# A nanobody against a helical site on a Peronosporaceae polyprotein

A surface that mixes nonpolar side chains with charged and polar groups poses a problem of balance. Covering hydrocarbon is generally favorable, but each polar group buried along with it loses water and needs a new partner. The largely helical site considered here, on what may be a single domain of a Peronosporaceae polyprotein, presented such a mixture to a nanobody (VHH).

Target sequence: MTPRLHEFKMDAGTAMAKHLNAFDELVVGIQKLGEPVDEARQLVVLLNSLPAEYELISSIIENAKDITLTEVKEKLLKECERL

Starting nanobody: QVQLVESGGGLVQAGGSLRLSCAASGSILGVLSQGWYRQAPGKQRELVATIYVGGYTKYADSVKGRFTISRDNAKNTVYLQMNSLKPEDTAVYYCRHRIYSDSRTYDYWGQGTQVTVSS

Predicted starting complex, target first:
């Protein structure tokens, strides 16, 4: 079951790298139970998990004409360093 | 294929209010944002309000404090509450959904609903 995918949130004070690892582990775990989590759902869950200080970078990612999940994660890591 | 249908437009006196609705048909995955744009005769389409998947909102300066965007995910519907309407708000209002699929973003637009504000 995917009881916590929609409830996945970044904990206060957590490093972005740790948050992204937790996200990846959650997705892998769900897929091992036989439920696919496609790219679109992954992006939506990931962006929805972010606190308000990531508002601007989330808007930039959304406005990109094309962008992979790998590129999204790279941008989030970079934004965390800037903050 | 997603179809967006706007409703709630009409004729209203200055100072009045209207509530626009945009209902989406079919199943929608990967919605990144939903928004309202407007186009007056002879002008380019302009942003009015956007709500992002994370719940953040953005408004055009000309409507800030008067308009409120909201959504009901259970009904696949986005709303624009328009208060203190002015004649310059007269336009066709379009609903837009931005969707992420196959590493790309796509925009889907409704047909538009007319809002006319008389002085």
């Amino acid at each position: 079951m995917t009881p916590r995918l929609h409830e996945f949130k970044m904990d206060a004070g957590t490093a972005m790298a740790k948050h992204l690892n937790a996200f990846d582990e959650l997705v892998v775990g769900i897929q091992k139970l036989g439920e696919p989590v496609d790219e679109a759902r992954q992006l939506v869950v990931l962006l929805n998990s972010l606190p308000a200080e990531y508002e601007l970078i989330s808007s930039i990612i959304e406005n990109a004409k094309d962008i992979t999940l790998t590129e999204v994660k790279e941008k989030l890591l970079k934004e965390c360093e800037r903050l | 294929q997603v179809q967006l249908v706007e409703s709630g437009g009409g004729l209203v006196q200055a100072g009045g209010s209207l509530r626009l609705s945009c209902a989406a048909s079919g199943s929608i995955l990967g919605v990144l944002s939903q928004g309202w744009y407007r186009q007056a005769p002879g002008k380019q389409r302009e942003l009015v309000a956007t709500i992002y998947v994370g719940g953040y909102t953005k408004y055009a300066d000309s409507v800030k404090g008067r308009f409120t965007i909201s959504r009901d995910n259970a009904k696949n519907t986005v709303y624009l509450q328009m208060n203190s309407l002015k004649p310059e708000d007269t336009a066709v209002y379009y609903c837009r959904h931005r969707i992420y699929s196959d590493s790309r973003t796509y925009d889907y637009w409704g047909q538009g609903t007319q809002v006319t504000v008389s002085s």

All structures and outcomes here were predicted by a structural model and, though plausible, were not tested by experiment. Residues were numbered sequentially along each chain, without an antibody numbering scheme. A script chose the replacements and applied them to the best design so far, initially the starting nanobody, which the model could not place reliably on the target.

## The three CDR loops

The first design carried Y56R in CDR2, replacing a tyrosine whose partners were unknown. It scored about level with the start and was set aside. The nanobody's position remained uncertain, so no contacts could be assigned to the arginine.

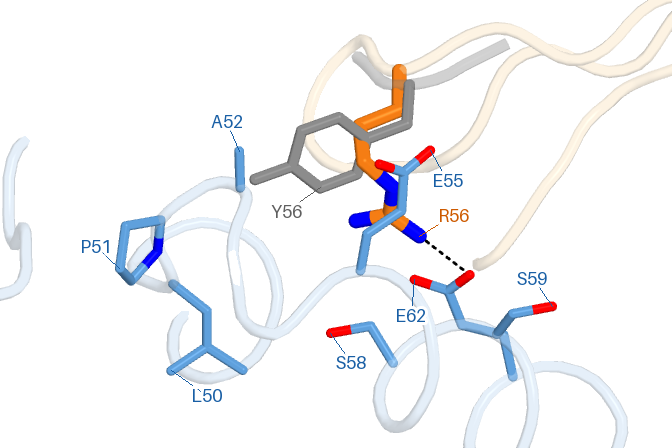
Y56R, with the old side chain in gray, the new one in orange, and target residues including Pro51, Ala52 and Glu55 in blue. Only one of the repeated predictions is pictured each time, with dashes for its possible hydrogen bonds; a bond that most other predictions lack is treated as absent in the text.

L32V/S103A shortened a CDR1 leucine and removed a CDR3 hydroxyl, neither with established contacts. The pair was expected to hurt and was dropped. No dependable binding geometry emerged, and the effects of the two replacements could not be separated.

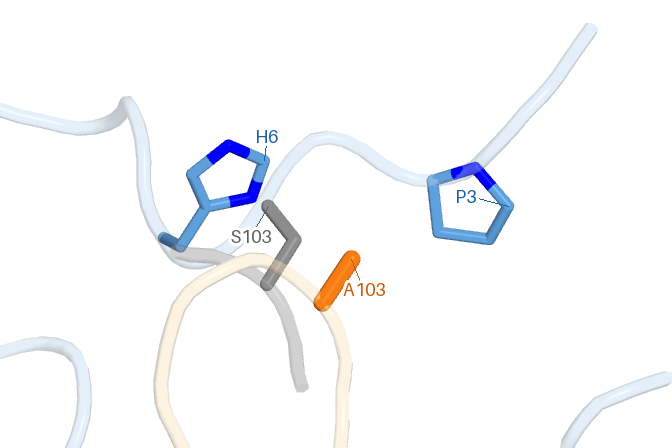
S103A near target Pro3 and His6, with the old binder superimposed on the new pose.

Y52R/Y100D put a positive charge in CDR2 and a negative one in CDR3, each in place of a tyrosine with no defined partner. This design scored below the start and was not kept. Its placement was too doubtful to suggest a cause.

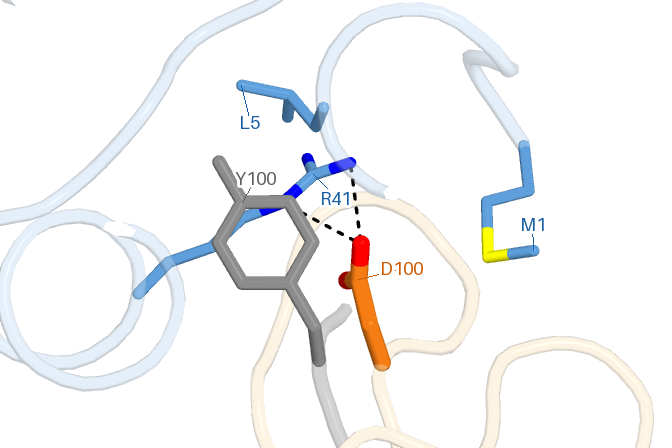
Y100D near target Met1, Leu5 and Arg41, with the old binder superimposed on the new pose.

Y100S exchanged the same CDR3 tyrosine for a small, neutral side chain. The replacement was expected to hurt. The complex was still ill defined, but a loss without any added charge suggested that the ring itself was useful.

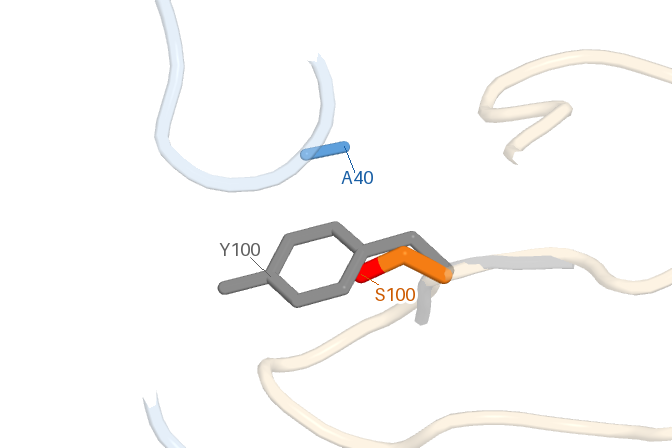
Y100S near target Ala40, with the old binder superimposed on the new pose.

With D102S, CDR3 gave up an aspartate of unknown role. Little change was expected, and the start remained the best design so far. Removing this negative charge did not settle the nanobody on the target.

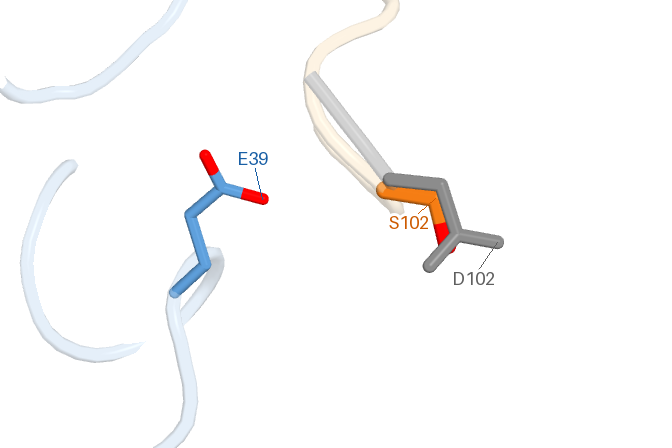
D102S beside target Glu39.

## Position 52 in CDR2

Y52R next replaced binder Tyr52 alone, a residue still without assignable contacts. The design scored far above the start and became the best design so far. The nanobody now took up a defined position, with Arg52 forming salt bridges to target Glu55 and Glu62, donating a hydrogen bond to the Glu55 backbone, and lying against Ser59 and Glu62.

These glutamates lay about two helical turns apart on one face, where a long side chain ending in a broad cationic group could plausibly engage both and anchor the loop. The comparison also implicated Y100D in the earlier result for Y52R/Y100D.

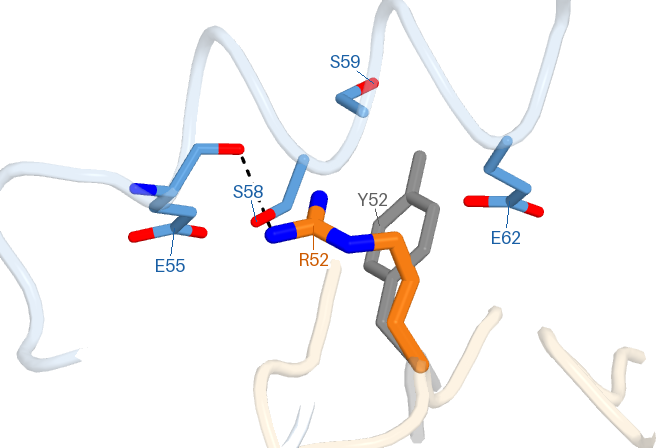
Y52R among target Glu55, Ser58, Ser59 and Glu62.

R52F put a phenyl ring in place of the arginine that spanned target Glu55 and Glu62. It was expected to hurt greatly, and Arg52 was retained. The model could no longer place the nanobody with confidence, probably because phenylalanine offered the carboxylates neither a charge nor a hydrogen-bond donor.

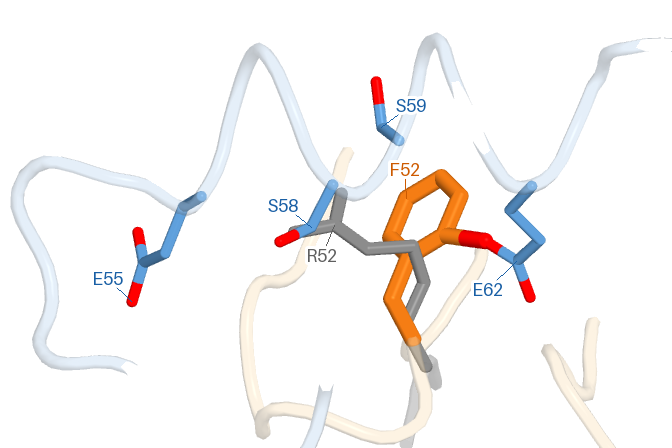
R52F among target Glu55, Ser58, Ser59 and Glu62.

## Where CDR1 and CDR3 met the target

L29S/S103A altered two loops. Binder Leu29 had only grazed target Asp38 and Ala40. Binder Ser103 had hydrogen-bonded to target Glu39 through both side chain and backbone, paired its backbone with that of Ile67, and rested on Thr68. The design scored above its parent and, with Arg52 still in place, became the best design so far.

Ser29 hydrogen-bonded to target Asp38 and lay against Arg41, while Ala103 kept the Ile67 and Thr68 contacts but not those to Glu39. Binder Tyr56 and Arg104 lost their packing against target Ala52 and Asp66, respectively. A small hydroxyl probably suited the charged surroundings of position 29 better than leucine had, although neither replacement was tested alone.

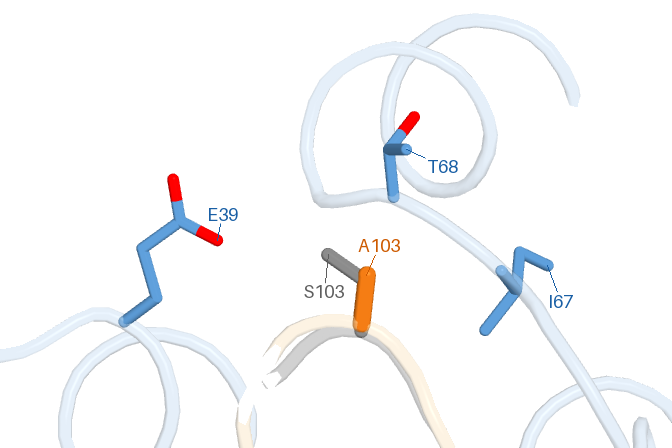
S103A beside target Glu39, Ile67 and Thr68.

Y100Q replaced a tyrosine that covered target Ala40, Leu43 and Ile67 and hydrogen-bonded to the Ile67 backbone. This design scored far below the best so far, and it had no reliable orientation on the target. Glutamine could donate hydrogen bonds, but presumably lacked the broad nonpolar face needed to cover this patch.

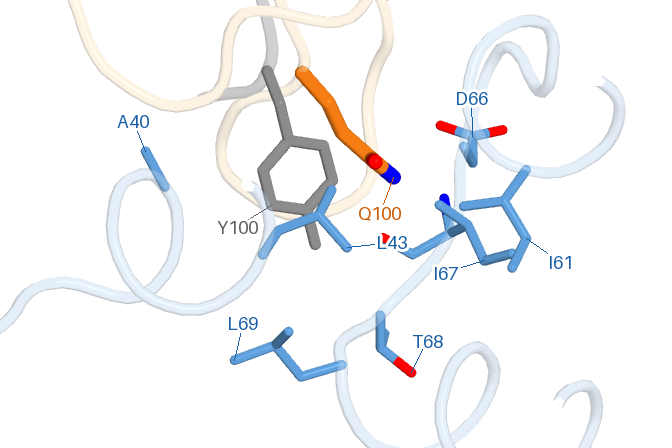
Y100Q superimposed on the earlier design's pose, near target Ala40, Leu43 and Ile67.

In S29V/R98E, the outgoing serine had contacted target Asp38 and Arg41, and the outgoing CDR3 arginine had hydrogen-bonded to target Asn63. Together the replacements were expected to hurt severely. No trustworthy complex remained. Valine had no hydroxyl for Asp38, and glutamate may have been repelled by nearby target Glu62, but their shares in the loss were unknown.

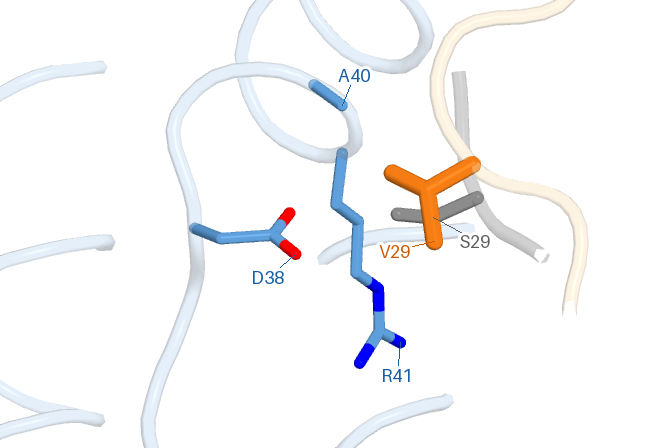
S29V superimposed on the earlier design's pose, near target Asp38, Ala40 and Arg41.

## Along the target helix from Ala40 to Asn48

V53W enlarged a CDR2 valine that sat against target Leu47 and Asn48. The result scored far below the best design so far. Trp53 touched target Val44 and Asn48 but no longer Leu47. Binder Ser29 also lost its hydrogen bond to target Asp38, and binder Arg52 its contact with target Ser59. Changes in two loops suggested that the bulky indole had shifted the nanobody's seating.

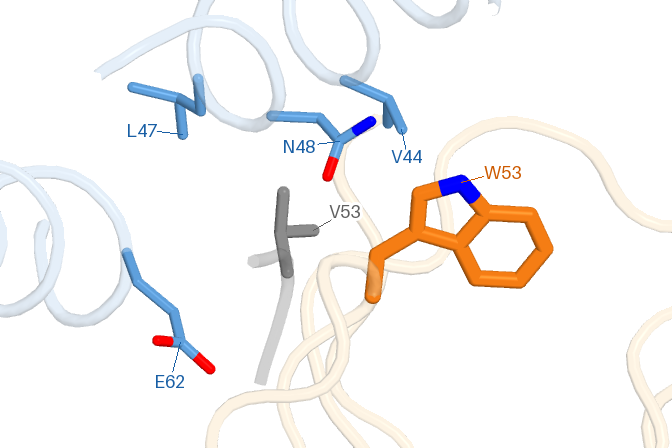
V53W among target Val44, Leu47, Asn48 and Glu62.

Y100S/A103K changed both the tyrosine lying over target Ala40, Leu43 and Ile67 and the alanine adjoining target Ile67 and Thr68. The combination was expected to hurt badly, and it left the binding geometry unresolved. Loss of the ring was a likely contributor, given the results for Y100S and Y100Q alone. The lysine's effect could not be isolated.

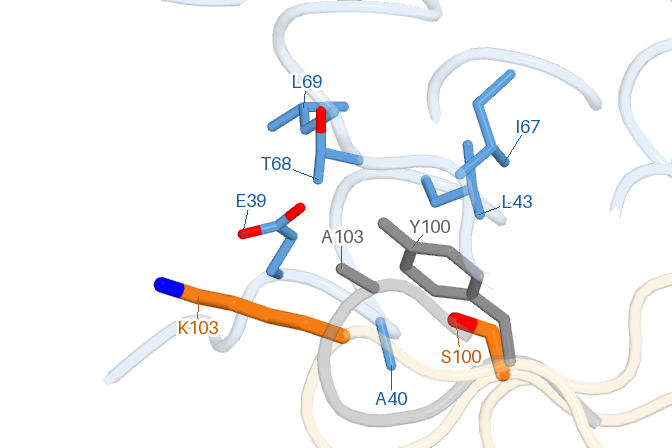
Y100S/A103K near target Glu39, Ala40, Leu43, Ile67 and Thr68.

## Along the target helix from Glu55 to Asn63

R52F was tried again, now alongside Ser29 and Ala103, removing the arginine that paired with target Glu55 and Glu62 and touched Ser59. It scored far below the best design so far. The nanobody again lacked a defined position, so the changes in the other loops had apparently not made Arg52 dispensable.

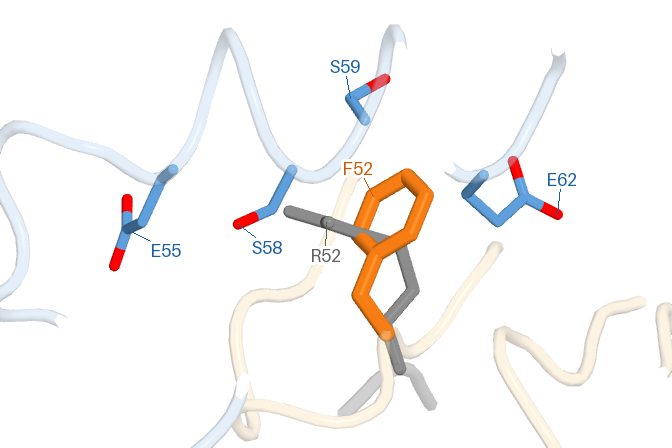
R52F beside target Glu55, Ser58, Ser59 and Glu62.

R98F exchanged the arginine hydrogen-bonded to target Asn63 for an aromatic residue. This was expected to hurt greatly, and the model found no convincing placement. Because the loss came without a charge reversal, Arg98 seemed to contribute something of its own, perhaps its hydrogen bond or its positive charge near target Glu62.

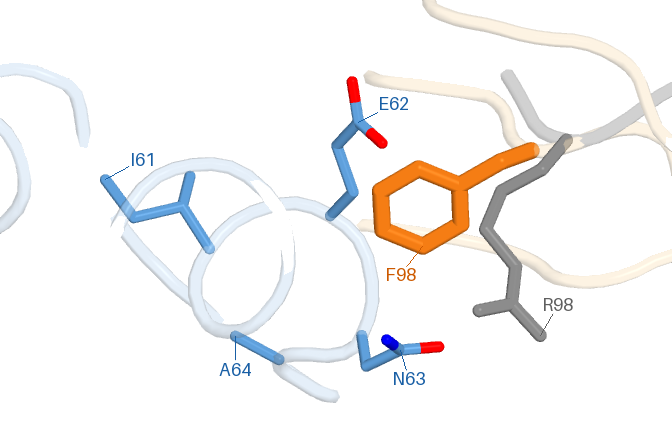
R98F near target Ile61, Glu62, Asn63 and Ala64.

## The CDR1 edge and its neighboring loops

S29D/Y100W replaced the serine that met target Asp38 and Arg41, together with the tyrosine on target Ala40, Leu43 and Ile67. The design scored about the same as the best so far and was not adopted.

Trp100 kept the hydrogen bond to the target's Ile67 backbone and lay against Glu39, Ala40, Leu43 and Thr68, while binder Thr105 gained packing against target Lys65. Asp29 lost the serine's contacts and brought its negative charge close to target Asp38. A large aromatic donor thus seemed acceptable at position 100. Either both replacements were nearly neutral, or a gain from one offset a cost from the other.

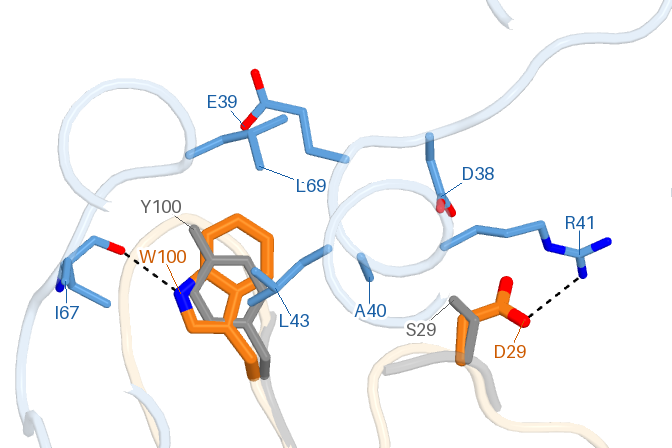
S29D/Y100W near target Asp38, Glu39, Ala40, Arg41, Leu43 and Ile67.

G30S added a side chain to a CDR1 glycine that only brushed target Ala40 and Val44. It scored below the best design so far. Ser30 settled against Ala40, and target Glu62 gained a contact with binder Ser33 and a salt bridge with binder Arg98, but binder Ser29 lost its hydrogen bond to target Asp38. Glycine may have allowed a loop shape that mattered more than the added contacts.

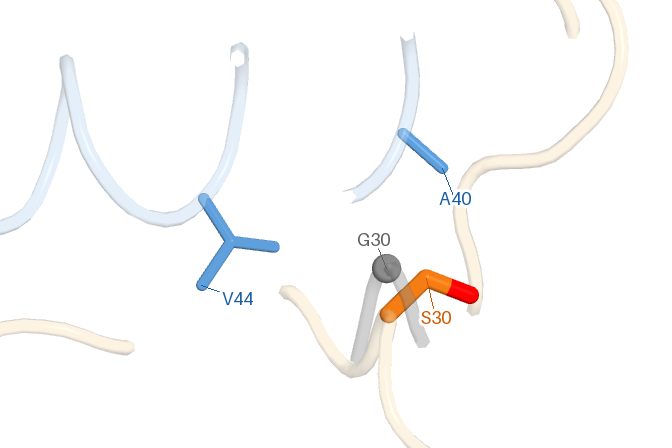
G30S beside target Ala40 and Val44.

R52L substituted an aliphatic side chain for the arginine bridging target Glu55 and Glu62. The replacement was expected to hurt a great deal. The nanobody kept a defined position, with Leu52 against target Ser58 and Ser59, but the salt bridges from this position were gone. Binder Val53 and Gly54 also lost their contacts with target Asn48, as did binder Ser29 its bond to target Asp38. New contacts from binder Ser33 to target Glu62, and from binder Tyr56 to target Pro51 and Ala52, did not compensate. As with tyrosine and phenylalanine, the missing charge was the likely cause.

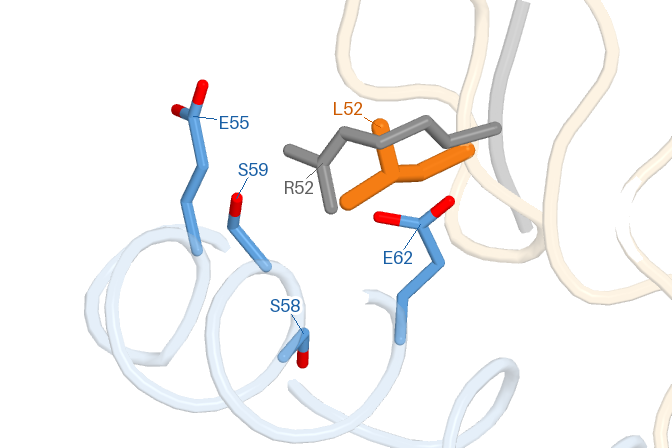
R52L among target Glu55, Ser58, Ser59 and Glu62.

V31Y enlarged a CDR1 valine that lay just within reach of target Val44. This design scored far below the best so far. Tyr31 made the same marginal contact, while binder Val53 gained packing against target Val44 and binder Arg104 against target Asp66. The contacts did not explain the loss.

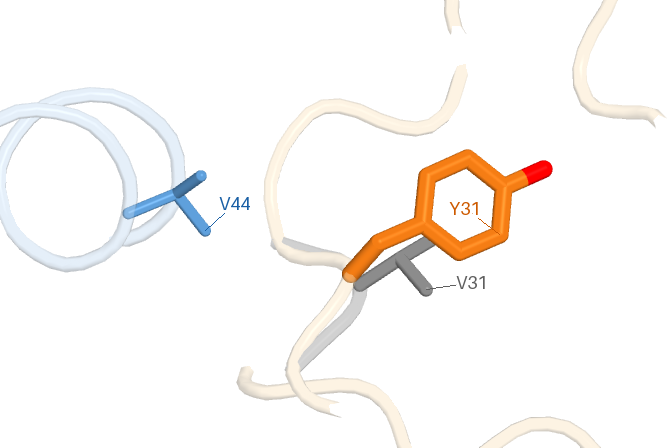
V31Y beside target Val44.

## The interface as a whole

The best design overall was L29S/Y52R/S103A. It scored far above the start, although its interface was predicted with only moderate confidence.

Final nanobody: QVQLVESGGGLVQAGGSLRLSCAASGSISGVLSQGWYRQAPGKQRELVATIRVGGYTKYADSVKGRFTISRDNAKNTVYLQMNSLKPEDTAVYYCRHRIYSDARTYDYWGQGTQVTVSS

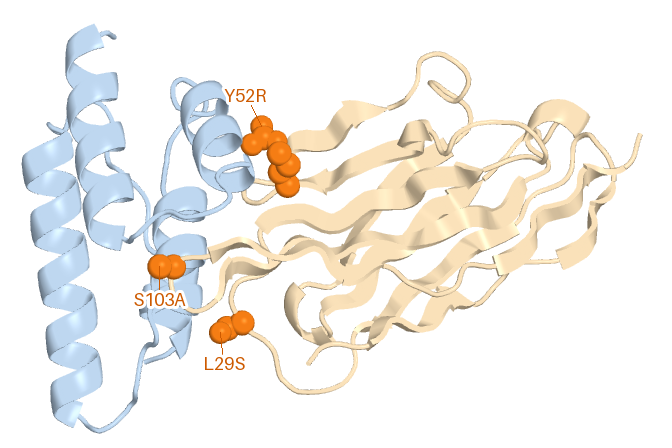
The final complex, with the target in pale blue, the binder in pale orange, and the side chains changed by L29S/Y52R/S103A as orange spheres.

The predictions favored, above all, arginine at binder position 52, facing target Glu55 and Glu62. They also favored a large aromatic hydrogen-bond donor at position 100, covering target Ala40 and Leu43 and reaching the Ile67 backbone. Tyrosine served there, and tryptophan appeared tolerable in the one pairing tried. Arginine was preferred at position 98, by target Asn63, and compact valine at 53, against target Leu47 and Asn48.

Around these positions, the model favored small binder residues: Ser29 and Ala103, supported only as a pair, along with Gly30 and Val31. CDR3 ran along the target loop from Ala64 to Thr68, with backbone hydrogen bonds from binder Ala103 and Thr105 and a salt bridge from binder Arg104 to target Asp66, though positions 104 and 105 were never varied.

The predictions argued against uncharged, hydrophobic residues at 52, nonaromatic polar residues at 100, loss of the arginine at 98, and added bulk at 30, 31 or 53. Matching charge and size to the local surface appeared to matter more for predicted binding than simply adding contacts.